The target is the HMA domain-containing protein from Kriegella.

Target sequence: MVEVYRTNIRDERQADFLVKRLQEKYPTYKINFDLEDCDNILRVEGKELSAQTEHICGILEDFGFKAIILEDIPNEVSNGIE

Starting antibody Fv, numbered sequentially along each chain: VH: EVQLVESGGGLVQPGGSLRLSCVASGFTFSDYAMNWVRQAPGKGLEWLSYISRRGGTTYYADSVKGRFTISRDNAKNSMYLQMNSLRAEDTAVYYCVRDIDLGSDNPDDYGEQSWGQGTLVTVSS VL: DIVMTQSPLSLPVTPGEPASISCRSSQSFPKGQDLFLDWYLQKPGQSPQLLIYLLSYRASGVPDRFSGSGSGTDFTLKISRVEAEDVGVYYCMQFVEGYTFGQGTRLEIK

The predicted pose of the binder on its target:
Amino acid sequence: MVEVYRTNIRDERQADFLVKRLQEKYPTYKINFDLEDCDNILRVEGKELSAQTEHICGILEDFGFKAIILEDIPNEVSNGIE
Amino acid sequence: EVQLVESGGGLVQPGGSLRLSCVASGFTFSDYAMNWVRQAPGKGLEWLSYISRRGGTTYYADSVKGRFTISRDNAKNSMYLQMNSLRAEDTAVYYCVRDIDLGSDNPDDYGEQSWGQGTLVTVSS
Amino acid sequence: DIVMTQSPLSLPVTPGEPASISCRSSQSFPKGQDLFLDWYLQKPGQSPQLLIYLLSYRASGVPDRFSGSGSGTDFTLKISRVEAEDVGVYYCMQFVEGYTFGQGTRLEIK
Repeated sequence: MVEVYRTNIRDERQADFLVKRLQEKYPTYKINFDLEDCDNILRVEGKELSAQTEHICGILEDFGFKAIILEDIPNEVSNGIE
Repeated sequence: EVQLVESGGGLVQPGGSLRLSCVASGFTFSDYAMNWVRQAPGKGLEWLSYISRRGGTTYYADSVKGRFTISRDNAKNSMYLQMNSLRAEDTAVYYCVRDIDLGSDNPDDYGEQSWGQGTLVTVSS
Repeated sequence: DIVMTQSPLSLPVTPGEPASISCRSSQSFPKGQDLFLDWYLQKPGQSPQLLIYLLSYRASGVPDRFSGSGSGTDFTLKISRVEAEDVGVYYCMQFVEGYTFGQGTRLEIK
């Protein structure tokens, strides 16, 4: 399962610091930033991610950053429409 | 070992242009954000510009915004600083700087940062 | 823009004695971001080198007599016992908003 967050992280040094802090809390998660994207994306992959969304945002907020989960609207395969 | 080698400095008249280069070796260049920092003779350090790992994000100090352009070519392990509309106050040694890797899995790599030897730019009539 | 102001600008020290360098920001860092402060040393005739990163972590090869601390607007580099090889100019740098160096503190042996 993958969740994607828009953030206000501005450079790779800040991003690398936060990945380390997040990885300490979630050692089995795959965590990375994409600062080439205009939304300064945080990407998190792991199990039971939806239960952790608030805590992940809270970690960034503890360091004065903002993180907003980007709503993954499921690619709805309508029942037999397409 | 990590090496950063700046080149392209020299004497130029006010209003002129120069292009600085930094060639990297001893590490995976595309894994690191890069910076330019300068030091005027007898003065302190001034950060000038930042470029993200793939070049999608750049930042500039107000003193050079609009006149200087940072770029990189990861296939050539190179970073560049295009300097236009040069002024006497741009006279300095210019350093290429690799950012610290804080996310390394190898503890021996933590807190490692690399600076080049610098290249001198002199802006004078 | 965040301005970093160092004091003292010149610091003569007797070998073996402690030294302390202050760095003050023009505005408080956002909570949690007072960690985004580095210290650099430029030895005579050399390029600058990283000394302390993330407020208090020593860079590779830096002796444990160097320590960094601070919060809010006030940050400090301490050298518990100055050695002759510590001579040079010390700079703080914030990376909270852009990158801004202090003006430097010249440490000299008296």

All structures and binding effects here come from computer prediction, not laboratory measurement.

Q: Does histidine in place of light-chain Tyr99 strengthen predicted binding?

A: Yes, it does, and this candidate becomes the template, the design on which further substitutions are made. Histidine keeps tyrosine's hydrogen bond to target Asp11 but gives up its packing there. Heavy-chain Tyr59 gains a hydrogen bond to target Arg10 while other bonds disappear, so the contacts offer no clear explanation.

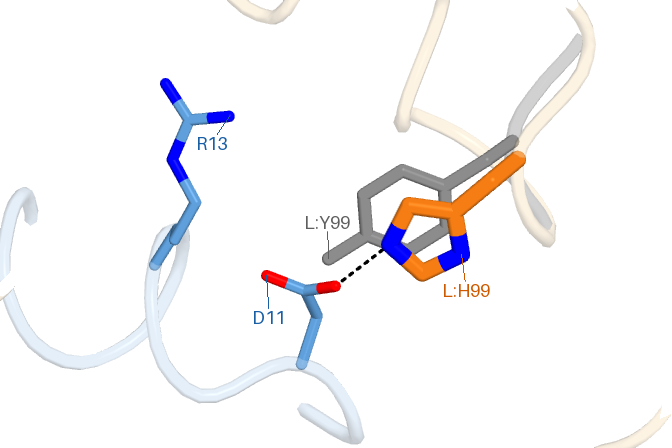
Histidine (orange) replaces light-chain Tyr99 (gray), with target Asp11 and Arg13 in blue. Dashes in these pictures mark polar contacts in a single prediction; the text follows the consensus of the predictions, so the two can differ.

Q: Is modelled binding better with arginine in place of heavy-chain Ala33, or not?

A: Better, yes, and this becomes the template. Alanine rests only against target Glu12. Arginine also reaches target Arg13 and forms a salt bridge with target Asp16. Pairing with that acid probably outweighs having two positive charges close together.

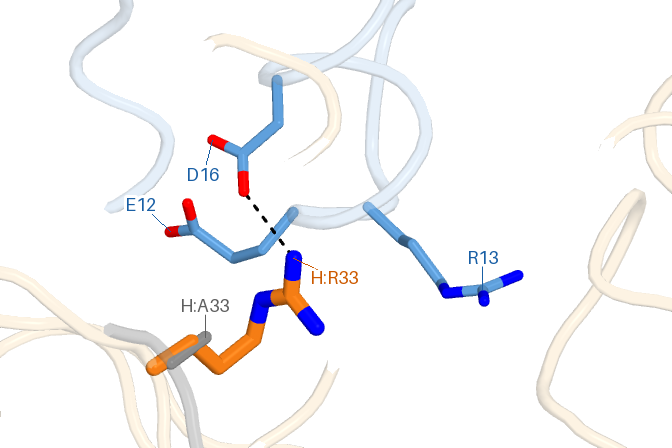
Arginine replaces heavy-chain Ala33 near target Glu12, Arg13 and Asp16, with the old binder overlaid on the new pose.

Q: Which way does tyrosine in place of light-chain Phe95 shift predicted affinity?

A: Neither way appreciably, so the template stays. Both residues pack against target Arg13 and hydrogen-bond through their backbone to target Gln14. Tyrosine loses the packing on Gln14, but retaining an aromatic ring may be enough.

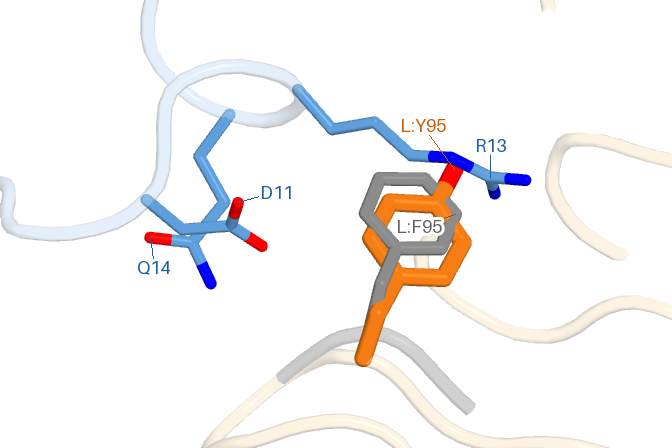
Tyrosine replaces light-chain Phe95 near target Asp11, Arg13 and Gln14.

Q: Does glycine in place of heavy-chain Ile100 strengthen computed binding?

A: No, it stays about the same, and the template is kept. Isoleucine only grazes target Arg13, and glycine makes no lasting contact. This side chain apparently contributes little to the interface.

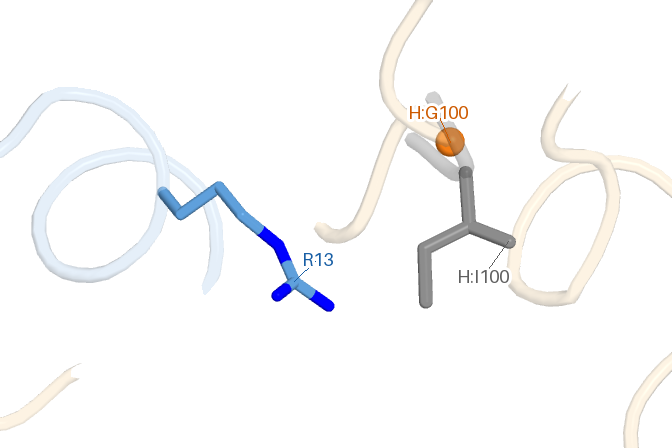
Glycine replaces heavy-chain Ile100 near target Arg13.

Q: Is predicted binding better with glycine in place of light-chain Leu35, or not?

A: It's worse, so leucine stays. Leucine lies against target Phe17 and Phe63, and glycine reaches neither. With no other contacts changing, the likely cost is the loss of nonpolar cover over these two rings.

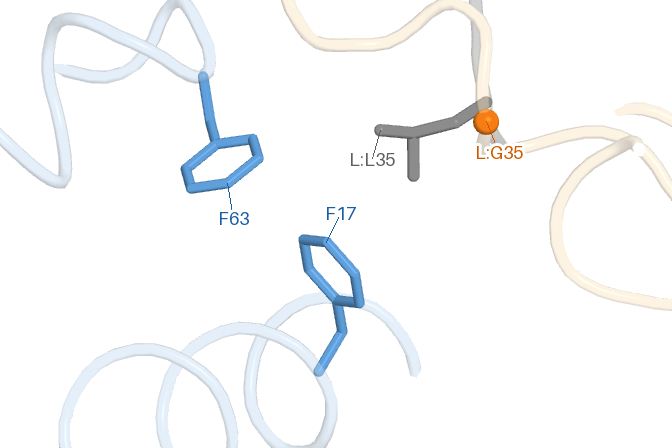
Glycine replaces light-chain Leu35 near target Phe17 and Phe63.

Q: In which direction does methionine in place of light-chain Gln33 move modelled affinity?

A: Sharply downward, and the template is unchanged. Glutamine hydrogen-bonds to the backbone of target Phe63 and packs on target Phe65. Methionine touches both, plus target Gly64, but cannot supply that bond. Extra nonpolar contact seems a poor substitute for a polar partner to the backbone.

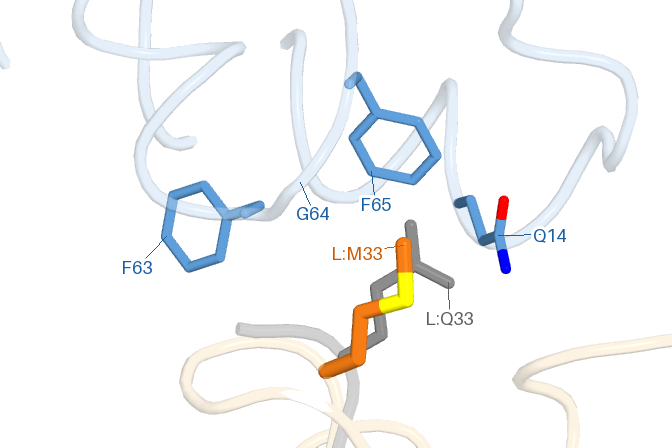
Methionine replaces light-chain Gln33 near target Gln14, Phe63, Gly64 and Phe65.

Q: Does leucine in place of heavy-chain Gly56 strengthen predicted binding?

A: No, binding gets weaker, so glycine remains. Leucine presses against target Glu36, which glycine hardly meets, and heavy-chain Tyr50 loses its hydrogen bond to the backbone of target Glu12. A greasy side chain may suit the acid poorly, or the loop may need glycine's flexibility.

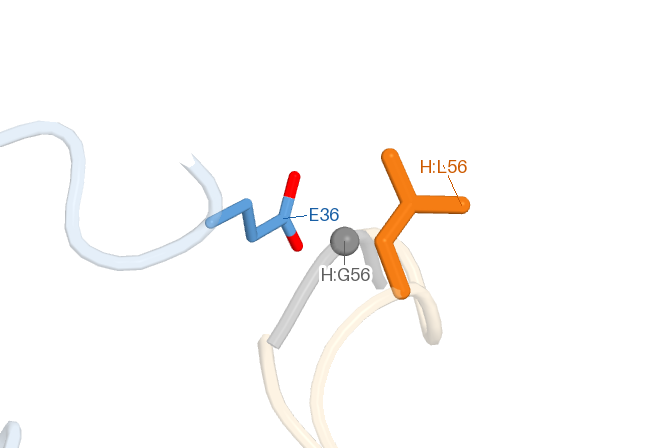
Leucine replaces heavy-chain Gly56 near target Glu36.

Q: Is computed binding better with leucine in place of light-chain Phe36, or not?

A: It's much worse, and the substitution is dropped. Phenylalanine contacts target Gln14, Phe17 and Phe65, whereas leucine reaches only the first two. A broad ring is probably needed to span this aromatic patch.

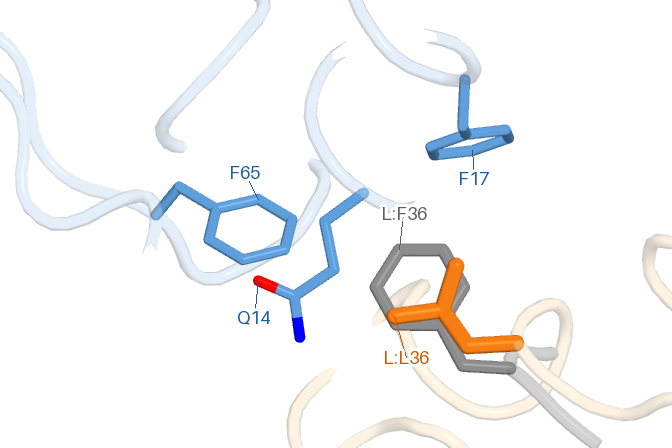
Leucine replaces light-chain Phe36 near target Gln14, Phe17 and Phe65.

Q: Which way does asparagine in place of light-chain Lys31 shift predicted affinity?

A: Downward, so lysine is kept. Lysine just brushes target Asp62, Phe63 and Gly64, while asparagine has no stable contact. Such faint contacts explain little, though attraction to Asp62 might matter. Heavy-chain Ser104 and Asp105 also lose their bonds to target Lys20.

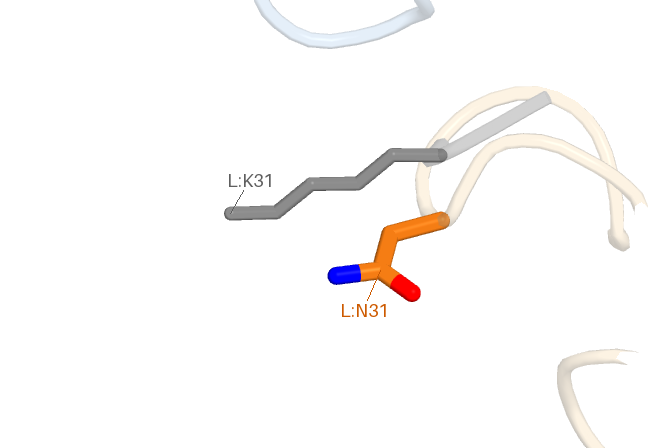
Asparagine replaces light-chain Lys31, with no target residue near enough to draw.

Q: Does histidine in place of heavy-chain Tyr110 strengthen modelled binding?

A: No, it is about the same, and the template stands. Tyrosine only skims target Lys20, and the smaller histidine loses touch with it. There seems to be little to lose here in this template.

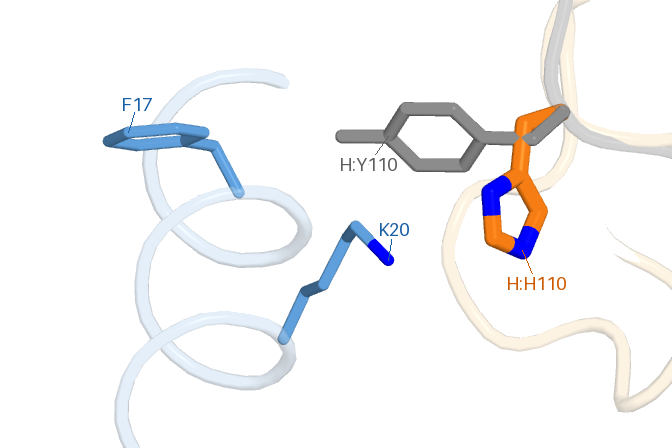
Histidine replaces heavy-chain Tyr110 near target Phe17 and Lys20.

Q: Is predicted binding better with valine in place of light-chain Phe36, or not?

A: It's far worse, so phenylalanine stays. Valine loses the packing on target Phe17 and Phe65 and scarcely reaches target Gln14. Together with the leucine candidate, this suggests that being hydrophobic is not enough without the ring's size and shape.

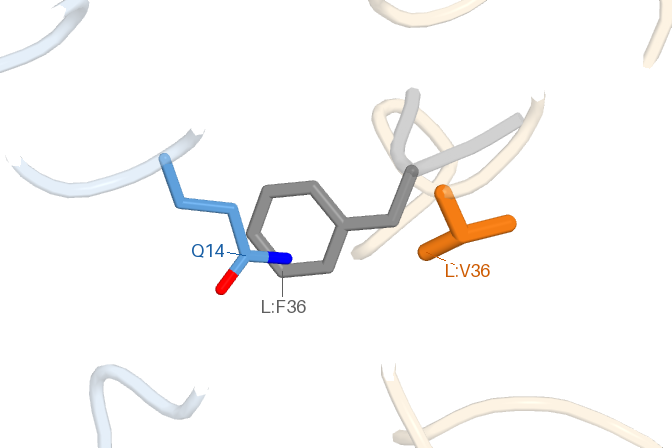
Valine replaces light-chain Phe36 near target Gln14, with the old binder overlaid on the new pose.

Q: In which direction does phenylalanine in place of heavy-chain Asp101 move computed affinity?

A: Neither, to any real extent, and the template is retained. Aspartate sits near the like charge of target Asp16, which phenylalanine only grazes. Removing the repulsion might be offset by heavy-chain Arg33 losing its salt bridge to that same residue.

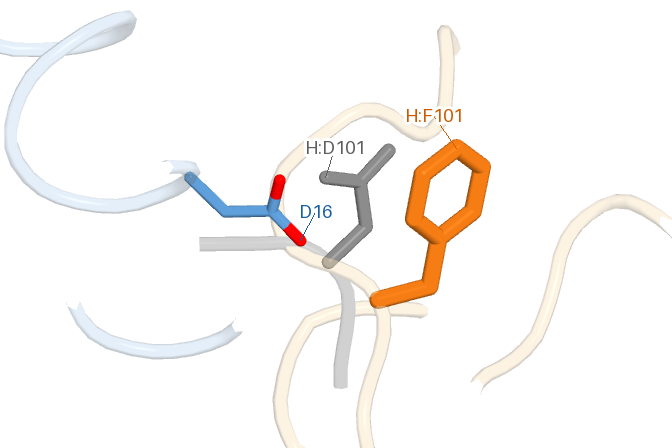
Phenylalanine replaces heavy-chain Asp101 near target Asp16.

Q: Does tryptophan in place of light-chain Leu54 strengthen predicted binding?

A: No, it stays much the same, so leucine remains. Leucine packs on target Phe17 alone. Tryptophan adds target Asp16 and Lys20, plus a hydrogen bond to the backbone of target Arg13. However, heavy-chain Arg53 loses its salt bridge with Asp16 and heavy-chain Tyr50 loses hold of target Glu12, so gains and losses may cancel.

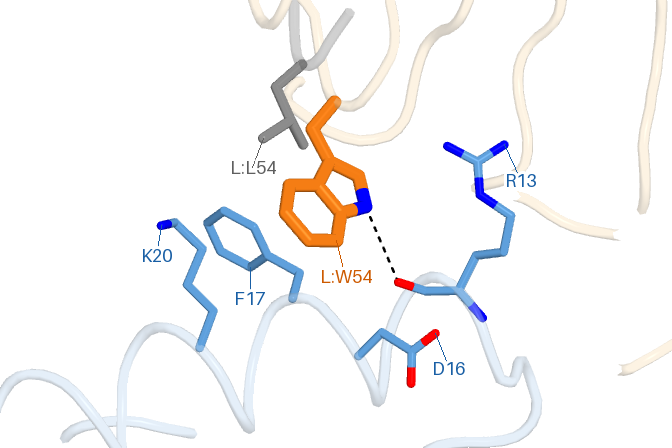
Tryptophan replaces light-chain Leu54 near target Arg13, Asp16, Phe17 and Lys20.

Q: Is modelled binding better with methionine in place of light-chain Phe95, or not?

A: It's much worse, and the template holds. Methionine keeps the packing on target Arg13 and the backbone bond to target Gln14, but stops packing on Gln14. Tyrosine does the same without penalty, so the likelier cause is the missing ring, a flat face well suited to lying against arginine.

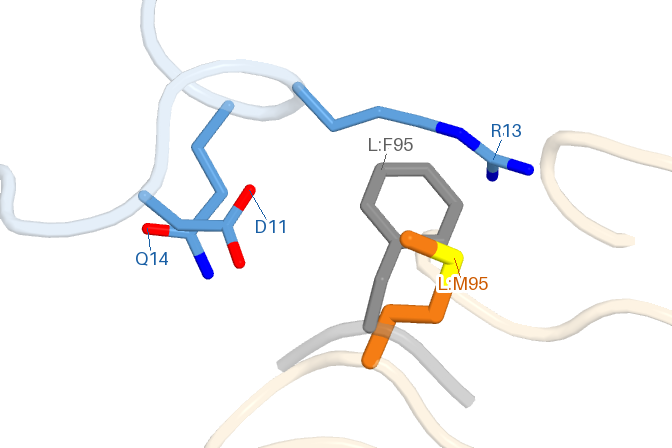
Methionine replaces light-chain Phe95 near target Asp11, Arg13 and Gln14.

Q: Which way does serine in place of heavy-chain Arg33 shift predicted affinity?

A: Downward, so arginine stays. Like the original alanine, serine touches only target Glu12, giving up the packing on target Arg13 and the salt bridge with target Asp16. This supports the idea that length and positive charge matter here.

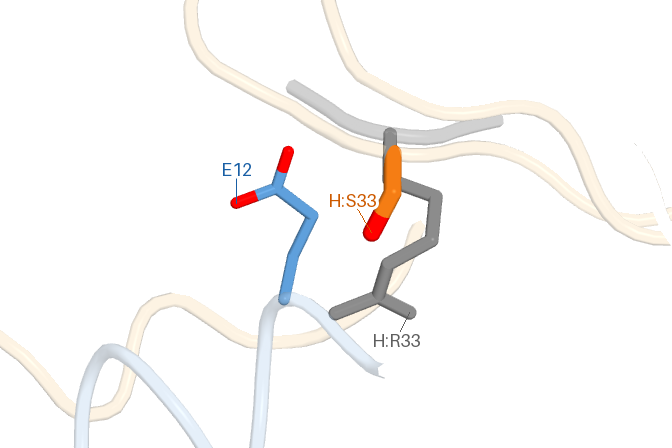
Serine replaces heavy-chain Arg33 near target Glu12, with the old binder overlaid on the new pose.

Q: Does serine in place of light-chain Val96 strengthen computed binding?

A: No, it weakens it, and valine is kept. Both make the same backbone hydrogen bond to target Gln14, so direct contacts do not explain the drop. Valine may help shape its loop, and with serine, heavy-chain contacts around target Asp11, Glu12 and Asp16 rearrange.

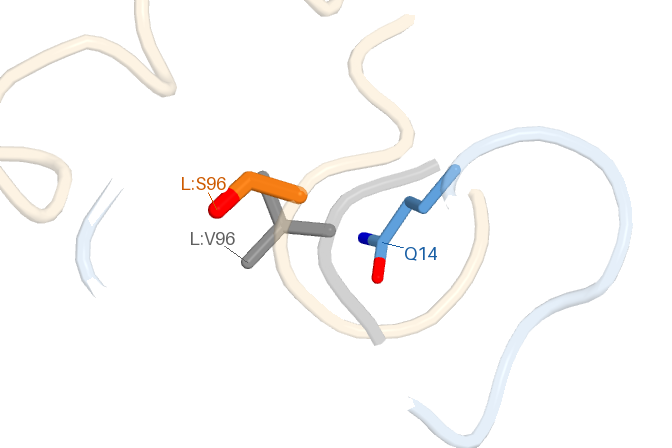
Serine replaces light-chain Val96 near target Gln14.

Q: Is predicted binding better with leucine in place of heavy-chain Gly103, or not?

A: Better, yes, and this becomes the template. Glycine barely reaches target Asp16 and Lys20, while leucine packs on both and on target Val19. Heavy-chain Tyr110 also gains a hydrogen bond to Lys20. Covering this stretch of helix probably outweighs the salt bridge lost between heavy-chain Asp99 and target Arg13.

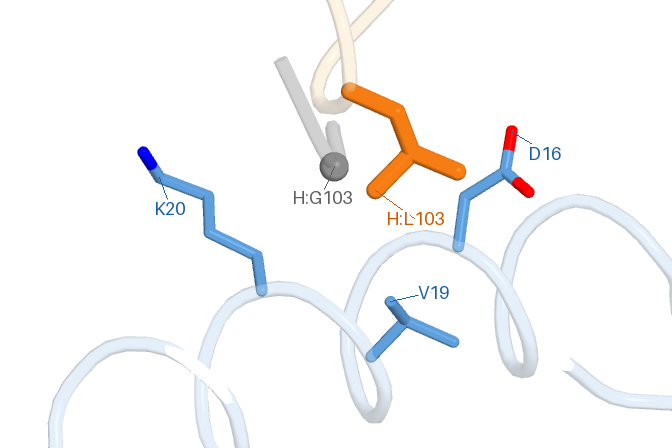
Leucine replaces heavy-chain Gly103 near target Asp16, Val19 and Lys20.

The best design carries light-chain His99 with heavy-chain Arg33 and Leu103. Its interface is modelled with confidence, and it is predicted to bind far better than the starting antibody.

Final sequence: VH: EVQLVESGGGLVQPGGSLRLSCVASGFTFSDYRMNWVRQAPGKGLEWLSYISRRGGTTYYADSVKGRFTISRDNAKNSMYLQMNSLRAEDTAVYYCVRDIDLLSDNPDDYGEQSWGQGTLVTVSS VL: DIVMTQSPLSLPVTPGEPASISCRSSQSFPKGQDLFLDWYLQKPGQSPQLLIYLLSYRASGVPDRFSGSGSGTDFTLKISRVEAEDVGVYYCMQFVEGHTFGQGTRLEIK

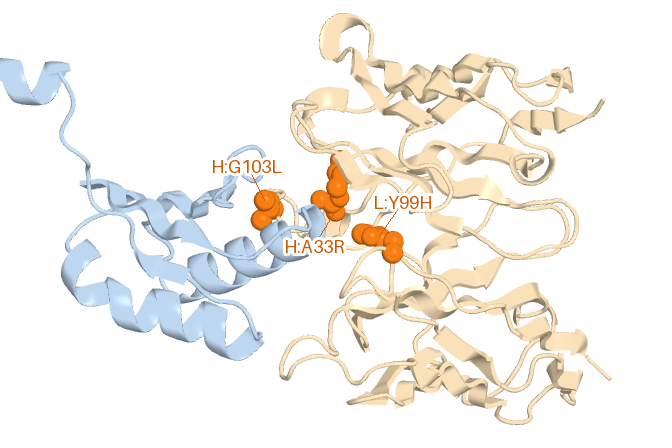
The final complex, with the target pale blue, the binder pale orange and the substituted side chains as orange spheres.

The predictions favor a binder that covers the target's helix from Glu12 to Lys20 and the adjoining Phe63 and Phe65. On the light chain, they favor phenylalanine at 36 and leucine at 35 against the target's aromatic patch, glutamine at 33 to bond with the backbone of target Phe63, and an aromatic ring at 95 against target Arg13. Light-chain Lys31, Val96 and His99 are also preferred, for less clear reasons.

On the heavy chain, they favor a long, positive side chain at 33 to reach target Asp16, and a hydrophobic one at 103 against target Val19 and its neighbors. Heavy-chain 100, 101 and 110 and light-chain 54 each tolerate the one substitution tried, without predicted gain.

The changes to avoid are shrinking the side chains on the aromatic patch, removing the ring at light-chain 95, trading the hydrogen bond at light-chain 33 for nonpolar contact, and adding hydrophobic bulk at heavy-chain 56 beside target Glu36.